The surface this antibody Fv covers is mostly helical: a stretch where lysines and acidic residues lie among aromatic rings, part of a second helix, and neighbouring loop and strand residues. It belongs to a Thermococcus transcription regulator, an AsnC/Lrp ligand binding domain-containing protein.

Target sequence: MKSILLIRGFRGCEKFIDYYLKIHSFPKEIFLVEGEYNIIAEIEYEDYESFKKLVSELCKLHEVSKITILNVKNLS

Starting Fv: VH: EVQLQESGPGLAKPSQTLSLTCSVTGSSVTRDYWNWIRKFPGNKLEYMGYISSSGNTYYNPSLKSQISITRDTSKNHYYLQLNSVTTEDTATYYCARQLITQMSLDVWGTGTTVTVSS VL: DIVLTQSPASLPVSLGQRATISCRASKSVTFLGTSFMHWYQQKPGQPPKPLIYLASKLASGVPARFSGSGSGTDFTLNIHPVEEEDAATYYCQHSFSAPETFGGGTKLEIK

In silico complex, binder last:
Amino acid sequence: MKSILLIRGFRGCEKFIDYYLKIHSFPKEIFLVEGEYNIIAEIEYEDYESFKKLVSELCKLHEVSKITILNVKNLS
Amino acid sequence: EVQLQESGPGLAKPSQTLSLTCSVTGSSVTRDYWNWIRKFPGNKLEYMGYISSSGNTYYNPSLKSQISITRDTSKNHYYLQLNSVTTEDTATYYCARQLITQMSLDVWGTGTTVTVSS
Amino acid sequence: DIVLTQSPASLPVSLGQRATISCRASKSVTFLGTSFMHWYQQKPGQPPKPLIYLASKLASGVPARFSGSGSGTDFTLNIHPVEEEDAATYYCQHSFSAPETFGGGTKLEIK
């Protein structure tokens, strides 16, 4: 399963979020961006419960104001 | 072995733009975080800002619109520009890498001293 | 901004003794059991050198006589036994939130 996280937080939060995603070994790709969001993360996972736990923990970060989840659909 | 080296003028006049270069060897400026820090004559350290692996920048609000950090990935350099300097910008300027998995500044340049005076 | 207060500002110590340096943060720098506090050593004419990262982890090449501890707002750097080469200024720094800030430094002197 694959999802894309769109993460918005305070300016400068990107480094802390990048750290947290990397130490959990979830993301296939991370993009640090400017605009409505600070980070776009492509996450591949086998266990949906572990993915939900990750998102729940990220929402608790002081610097994070919004997380939007886009579930990727396979086109085969 | 990762090495960083600052270069720039030793002197600047008030109201000028200060431009510094950090030359990086042993690693790519397209990875991790690349920072500027300065040390004032009273031995106080100030975190100035960074440029990320993707080219995103962060600037300490205390520096507002004075500061700009850019990079040249083909030369493996990154740069500090500080506009409208005053004598209070007299400091030793360091470039430093921050490994994201440690969150600390693990490699520093040797530093370059800039004096701002009339 | 998170203010880091180091104490003492100057620390004279005899060779072979223990040096203890304190860093107190105005807000907690700990999240989910990880403390985002780091320690650096700076000798005259040299850049800062990393000693401890994430409160207690030794940086590469740092002797085991250096150790770090603490969580939340209170952090400590210990040097035991103190050696001649340890004469330097020590800084704490947090990377918990923007802007990252440094402590005012502690000058360790060998008496």

All structures and effects on binding here are computed, not measured. Numbering runs sequentially along each chain, not by an antibody scheme. Binder residues are marked heavy or light, and all others are the target's. The starting Fv is the first lead.

## Candidate 1: heavy 100, light 97

With valine in place of heavy Ile100 and asparagine in place of light Ser97, the Fv is predicted to bind much like the current lead. In CDR-H3, valine keeps the isoleucine's contacts with Asp18 and Tyr19 but trades Lys15 for Lys22. In CDR-L3, asparagine hydrogen-bonds to Glu63, which serine only grazes. These contacts bring no net advantage, and neither change is kept.

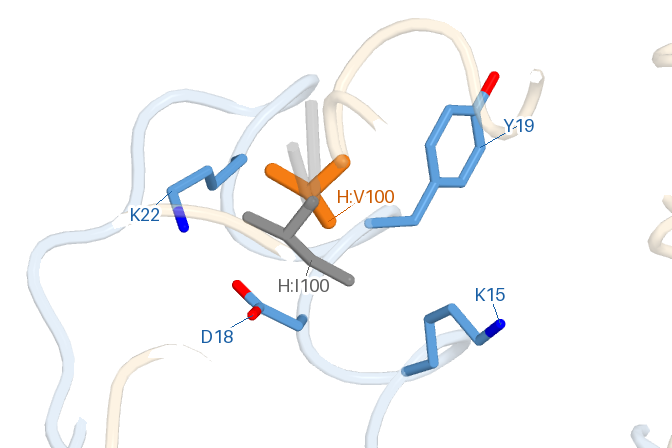
Valine (orange, new) in place of heavy Ile100 (gray, old), with target Lys15, Asp18, Tyr19 and Lys22 in blue. Here and below, any dashes link polar atoms that lie close in one sampled model; the discussion ignores those that don't recur across predictions.

## Candidate 2: light 100

Serine in place of light Glu100 sends predicted binding sharply downward. This CDR-L3 glutamate forms a salt bridge with Lys15, and without it the Fv cannot be placed reliably on the target. Serine is probably too short, and lacks the charge, to partner the lysine. The glutamate stays.

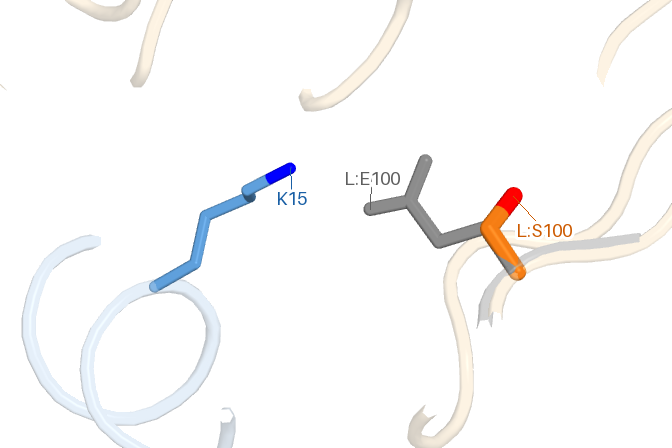
Serine in place of light Glu100, laid onto the earlier design's pose beside Lys15.

## Candidate 3: heavy 56, light 31

The variant with serine in place of heavy Asn56 and glutamine in place of light Phe31 shows no real gain or loss in modelled binding. The CDR-H2 serine still touches Leu32 and adds a hydrogen bond to its backbone. In CDR-L1, the ring lies against Lys60 and Leu61, whereas glutamine keeps Leu61 and hydrogen-bonds to His62. The new polar bonds may offset lost packing. Neither change is adopted.

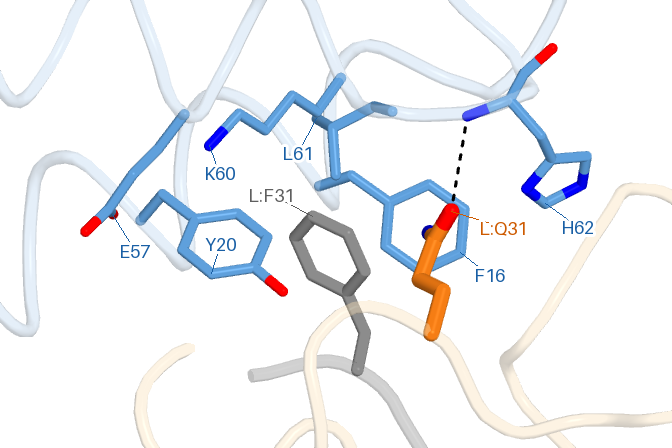
Glutamine in place of light Phe31, with Phe16, Tyr20, Lys60, Leu61 and His62.

## Candidate 4: heavy 50 and 100

In silico, arginine in place of heavy Tyr50 with glycine in place of heavy Ile100 looks like a severe downgrade. In the current lead, the CDR-H2 tyrosine hydrogen-bonds to Glu14, and both residues rest against Lys15. The variant has no dependable pose and is discarded. Arginine may repel the lysine, and glycine removes a hydrophobic side chain, but the two effects cannot be separated.

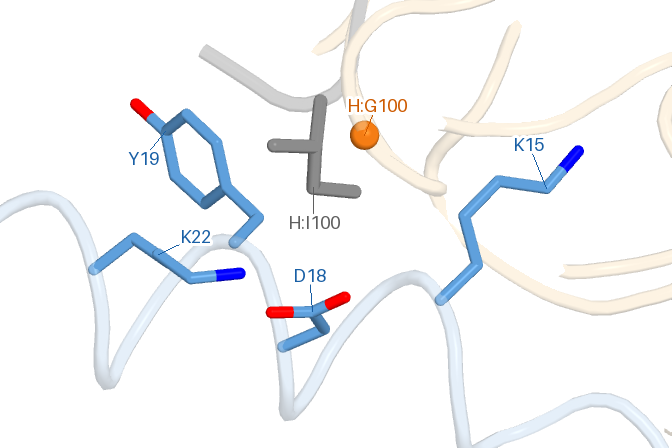
Glycine in place of heavy Ile100, laid onto the earlier design's pose with Lys15, Asp18, Tyr19 and Lys22.

## Candidate 5: heavy 56

According to the model, glutamine in place of heavy Asn56 probably leaves affinity unaltered. The longer amide leans on Leu32 as the shorter one does, while elsewhere light Leu54 meets Tyr19. Extra reach seems to offer little here, and asparagine remains.

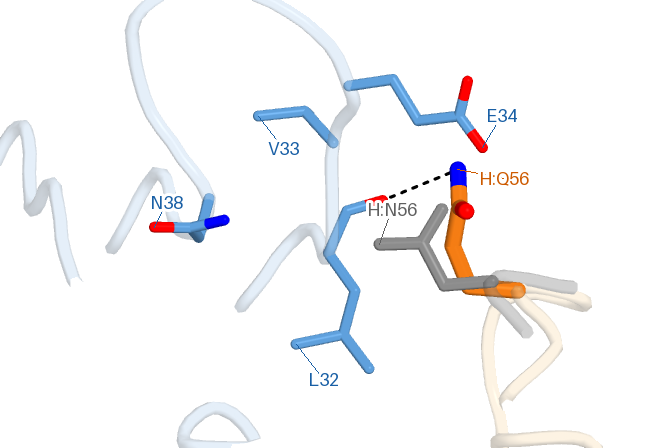
Glutamine in place of heavy Asn56, with Leu32, Val33, Glu34 and Asn38.

## Candidate 6: heavy 100, light 36

Given methionine in place of heavy Ile100 and tryptophan in place of light Phe36, the Fv is expected to bind far more loosely. Both original residues touch Tyr19, and the CDR-L1 phenylalanine also meets Phe16. A longer chain and a larger ring might crowd this aromatic patch, but no trustworthy pose emerges to show it. Both changes are dropped.

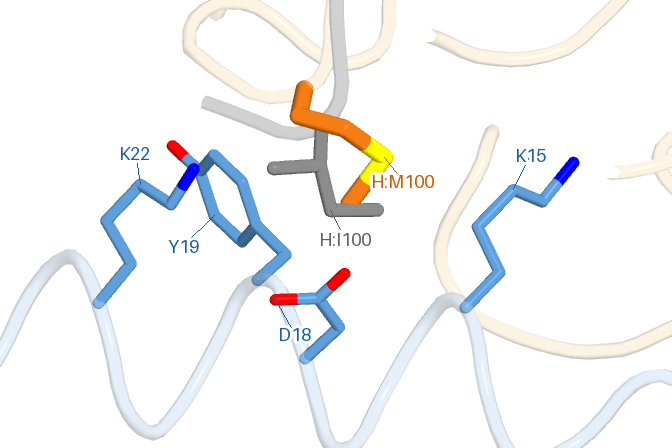
Methionine in place of heavy Ile100, with Lys15, Asp18, Tyr19 and Lys22.

## Candidate 7: light 97

Arginine in place of light Ser97 moves predicted binding in neither direction. Where serine scarcely reaches Glu63, arginine lies against it and forms a salt bridge. The cost of desolvating the charges and fixing a flexible side chain may cancel the attraction. The current lead stands.

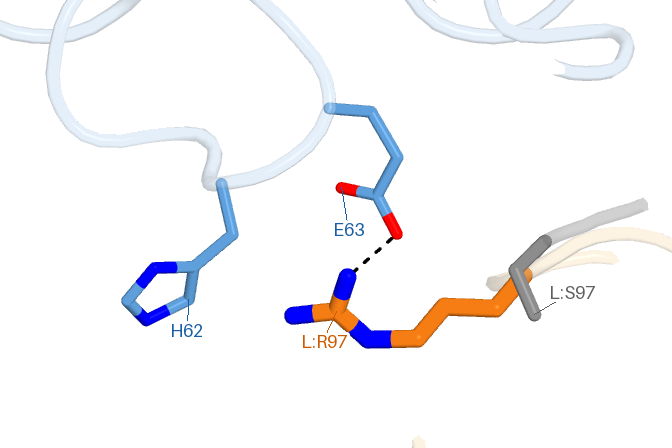
Arginine in place of light Ser97, with His62 and Glu63.

## Candidate 8: light 98 and 100

The variant with serine in place of light Ala98 and aspartate in place of light Glu100 neither gains nor loses computed affinity. Alanine only brushes Arg11 and Gly12, while serine hydrogen-bonds to the Gly12 backbone. Aspartate preserves the salt bridge to Lys15, which suggests that charge matters more than length at light 100. Neither change goes forward.

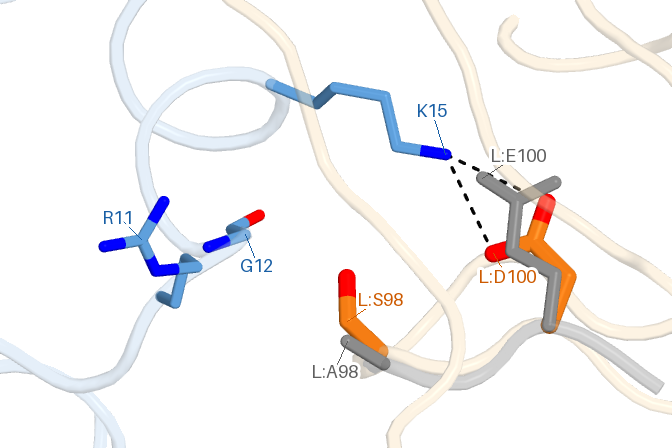
Serine in place of light Ala98 and aspartate in place of light Glu100, with Arg11, Gly12 and Lys15.

## Candidate 9: light 32 and 97

Checked computationally, phenylalanine in place of light Leu32 with arginine in place of light Ser97 looks like an upgrade. The CDR-L1 leucine touches Glu57, and the broader ring extends to Lys60 as well. Arginine again pairs with Glu63, and light Phe96 comes against Leu61. Since arginine alone makes no difference, the phenylalanine probably supplies the gain, by itself or in concert with it. Both changes enter the current lead.

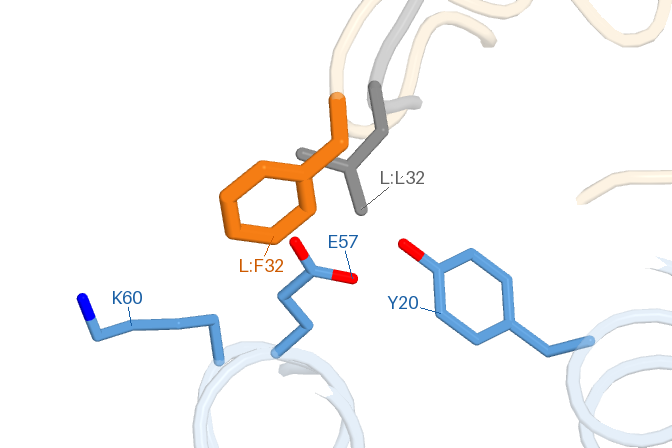
Phenylalanine in place of light Leu32, with Tyr20, Glu57 and Lys60.

## Candidate 10: heavy 33 and 52

By the model's account, proline in place of heavy Tyr33 with alanine in place of heavy Ser52 probably lowers affinity greatly. The CDR-H1 tyrosine lies along Lys15 and Asp18, hydrogen-bonding to the latter, and the CDR-H2 serine skims Leu32. Neither replacement holds a stable contact, and packing elsewhere on Gly12, Phe16 and Leu61 thins, although light Arg97 reaches Phe10. Losing the tyrosine is the likelier cause, though it is not tested alone. The pair is rejected.

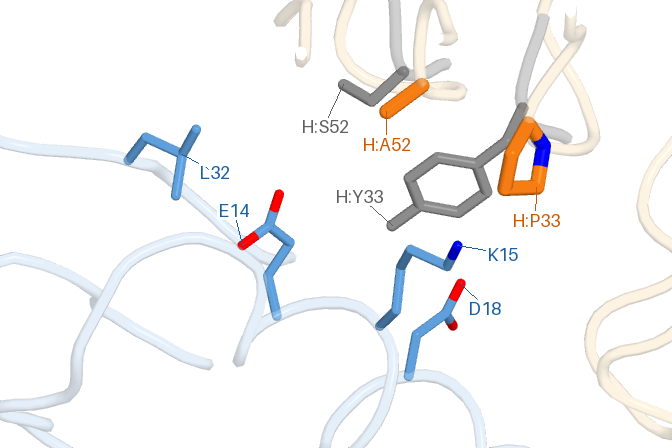
Proline in place of heavy Tyr33 and alanine in place of heavy Ser52, with Glu14, Lys15, Asp18 and Leu32.

## Candidate 11: heavy 33, light 36

With tryptophan in place of heavy Tyr33 and tyrosine in place of light Phe36, the Fv is predicted to bind much more loosely. Tryptophan retains the contacts with Lys15 and Asp18 and adds Glu14, while tyrosine still meets Phe16 and Tyr19. Hydrogen bonds even appear from heavy Asn35 to Lys15 and from heavy Tyr50 to Glu14. The contacts do not explain the loss, and the current lead is retained.

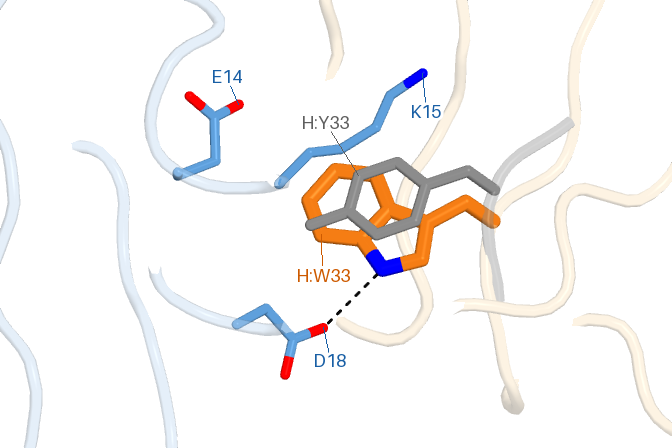
Tryptophan in place of heavy Tyr33, with Glu14, Lys15 and Asp18.

## Candidate 12: heavy 50 and 58

The variant with tryptophan in place of heavy Tyr50 and phenylalanine in place of heavy Tyr58 is one to keep, with better modelled binding. In the current lead, heavy Tyr50 touches only Lys15, whereas the larger indole spans Gly12, Glu14 and Lys15. Phenylalanine covers Arg11 and Gly12 just as tyrosine does, so that hydroxyl appears dispensable. Both CDR-H2 changes are carried forward.

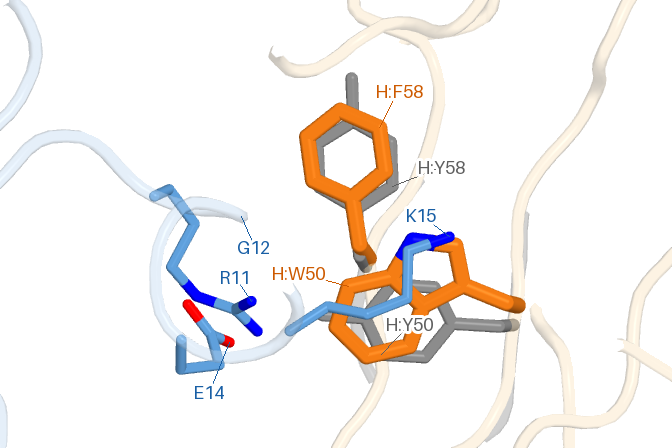
Tryptophan in place of heavy Tyr50 and phenylalanine in place of heavy Tyr58, with Arg11, Gly12, Glu14 and Lys15.

## Candidate 13: light 31

In silico, glutamine in place of light Phe31 looks like a large downgrade. The ring now nestles among Phe16, Tyr20, Lys60 and Leu61. Glutamine touches Leu61 and hydrogen-bonds to the Lys60 backbone but abandons the aromatics, and several CDR-L3 contacts slip. Candidate 3 tolerates the same change, perhaps because the ring is less engaged in the starting Fv, or because heavy Ser56 compensates. Phenylalanine stays.

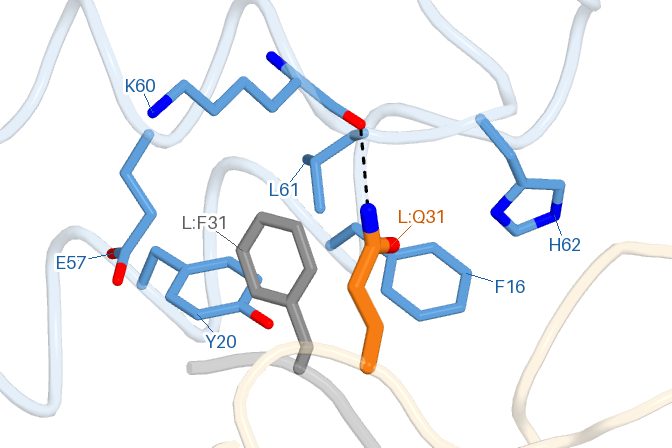
Glutamine in place of light Phe31, with Phe16, Tyr20, Glu57, Lys60, Leu61 and His62.

## Candidate 14: heavy 56, light 96

The model suggests that glycine in place of heavy Asn56 with tryptophan in place of light Phe96 cuts affinity steeply. Glycine all but loses the contact with Leu32, while the CDR-L3 tryptophan meets Phe16 and Leu61 as phenylalanine does. A slacker heavy loop or an oversized ring could be responsible. Neither change is kept.

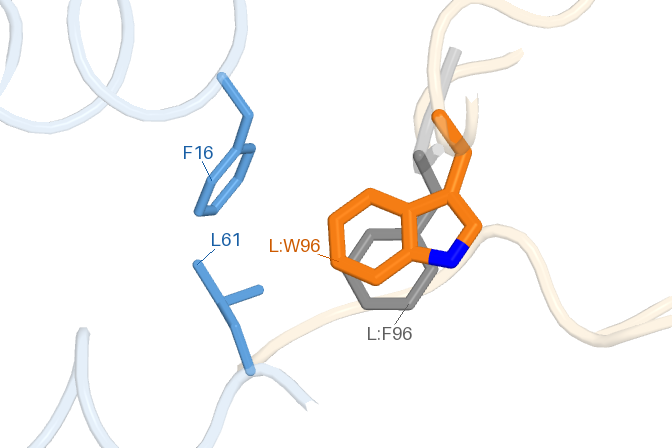
Tryptophan in place of light Phe96, with Phe16 and Leu61.

## Candidate 15: heavy 50

With tyrosine back in place of heavy Trp50, the Fv is expected to bind more loosely. The smaller ring keeps Lys15 but gives up Gly12 and Glu14. This reversal isolates one change from candidate 12 and suggests that the indole's breadth contributes to that gain. Tryptophan remains.

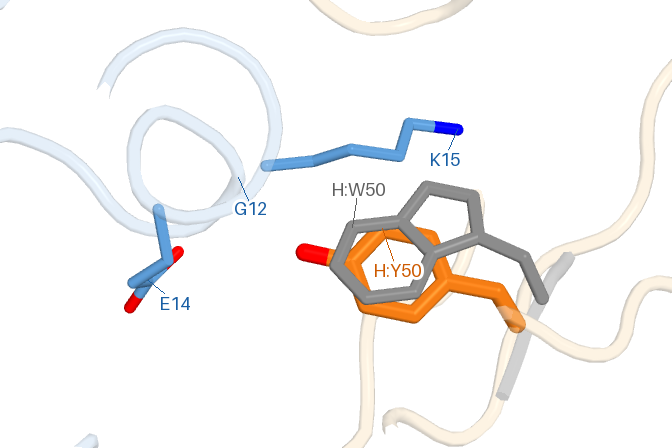
Tyrosine in place of heavy Trp50, with Gly12, Glu14 and Lys15.

## Candidate 16: heavy 98

Glutamate in place of heavy Gln98 moves predicted binding upward. The CDR-H3 glutamine lies against Lys15 and hydrogen-bonds to it. Glutamate, nearly the same shape, keeps the packing and forms a salt bridge, while heavy Thr101 gains contact with Lys22. Added charge probably suits a lysine so enclosed by the binder. The change is kept.

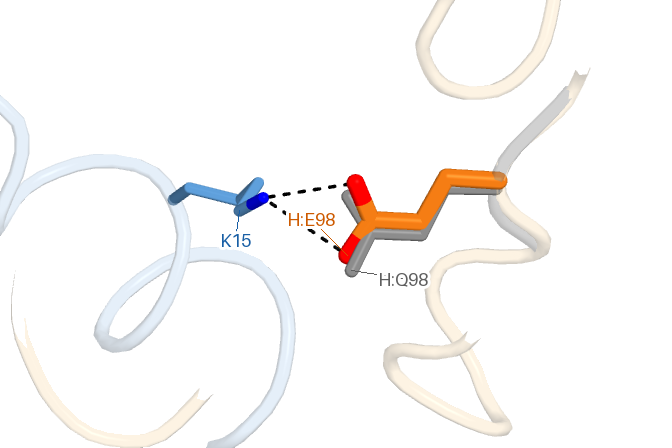
Glutamate in place of heavy Gln98, with Lys15.

## The resulting Fv

Candidate 16 is the best design overall, with a confidently modelled interface and far better predicted binding than the start. It carries heavy Trp50, Phe58 and Glu98 together with light Phe32 and Arg97.

Final Fv: VH: EVQLQESGPGLAKPSQTLSLTCSVTGSSVTRDYWNWIRKFPGNKLEYMGWISSSGNTFYNPSLKSQISITRDTSKNHYYLQLNSVTTEDTATYYCARELITQMSLDVWGTGTTVTVSS VL: DIVLTQSPASLPVSLGQRATISCRASKSVTFFGTSFMHWYQQKPGQPPKPLIYLASKLASGVPARFSGSGSGTDFTLNIHPVEEEDAATYYCQHSFRAPETFGGGTKLEIK

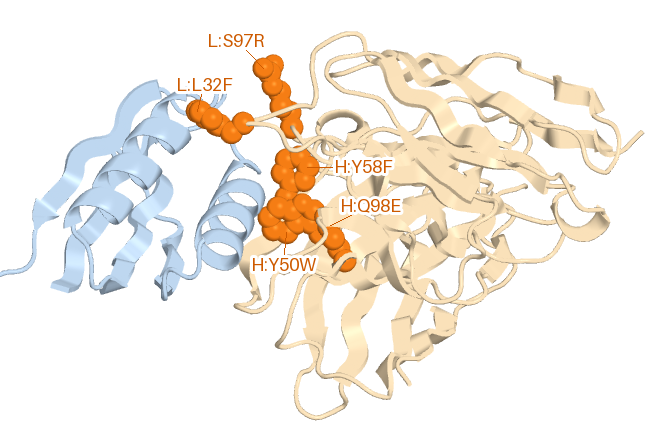
The final complex, with the target pale blue, the binder pale orange and side chains that differ from the start as orange spheres.

## What this surface asks of a binder

The predictions favor an acidic, aromatic-walled pocket around Lys15. Glutamate at heavy 98 and either acid at light 100 supply the charge, and heavy Tyr47 adds a hydrogen bond. Heavy Tyr33, heavy Trp50 and heavy Met103 line the pocket, along with a branched aliphatic residue at heavy 100.

Across Phe16, Tyr19, Tyr20 and the stretch from Glu57 to Leu61, they favor phenylalanines at light 31, 32, 36 and 96. New polar contacts to Gly12, Leu32 or Glu63 are tolerated but show no predicted benefit of their own.

The clearest things to avoid are removing the acid at light 100 and making a well-packed light 31 polar. Tested only in paired changes, and so less certainly disfavored, are proline or tryptophan at heavy 33, arginine at heavy 50, glycine at heavy 56, glycine or methionine at heavy 100, and side chains larger than phenylalanine at light 36 or 96.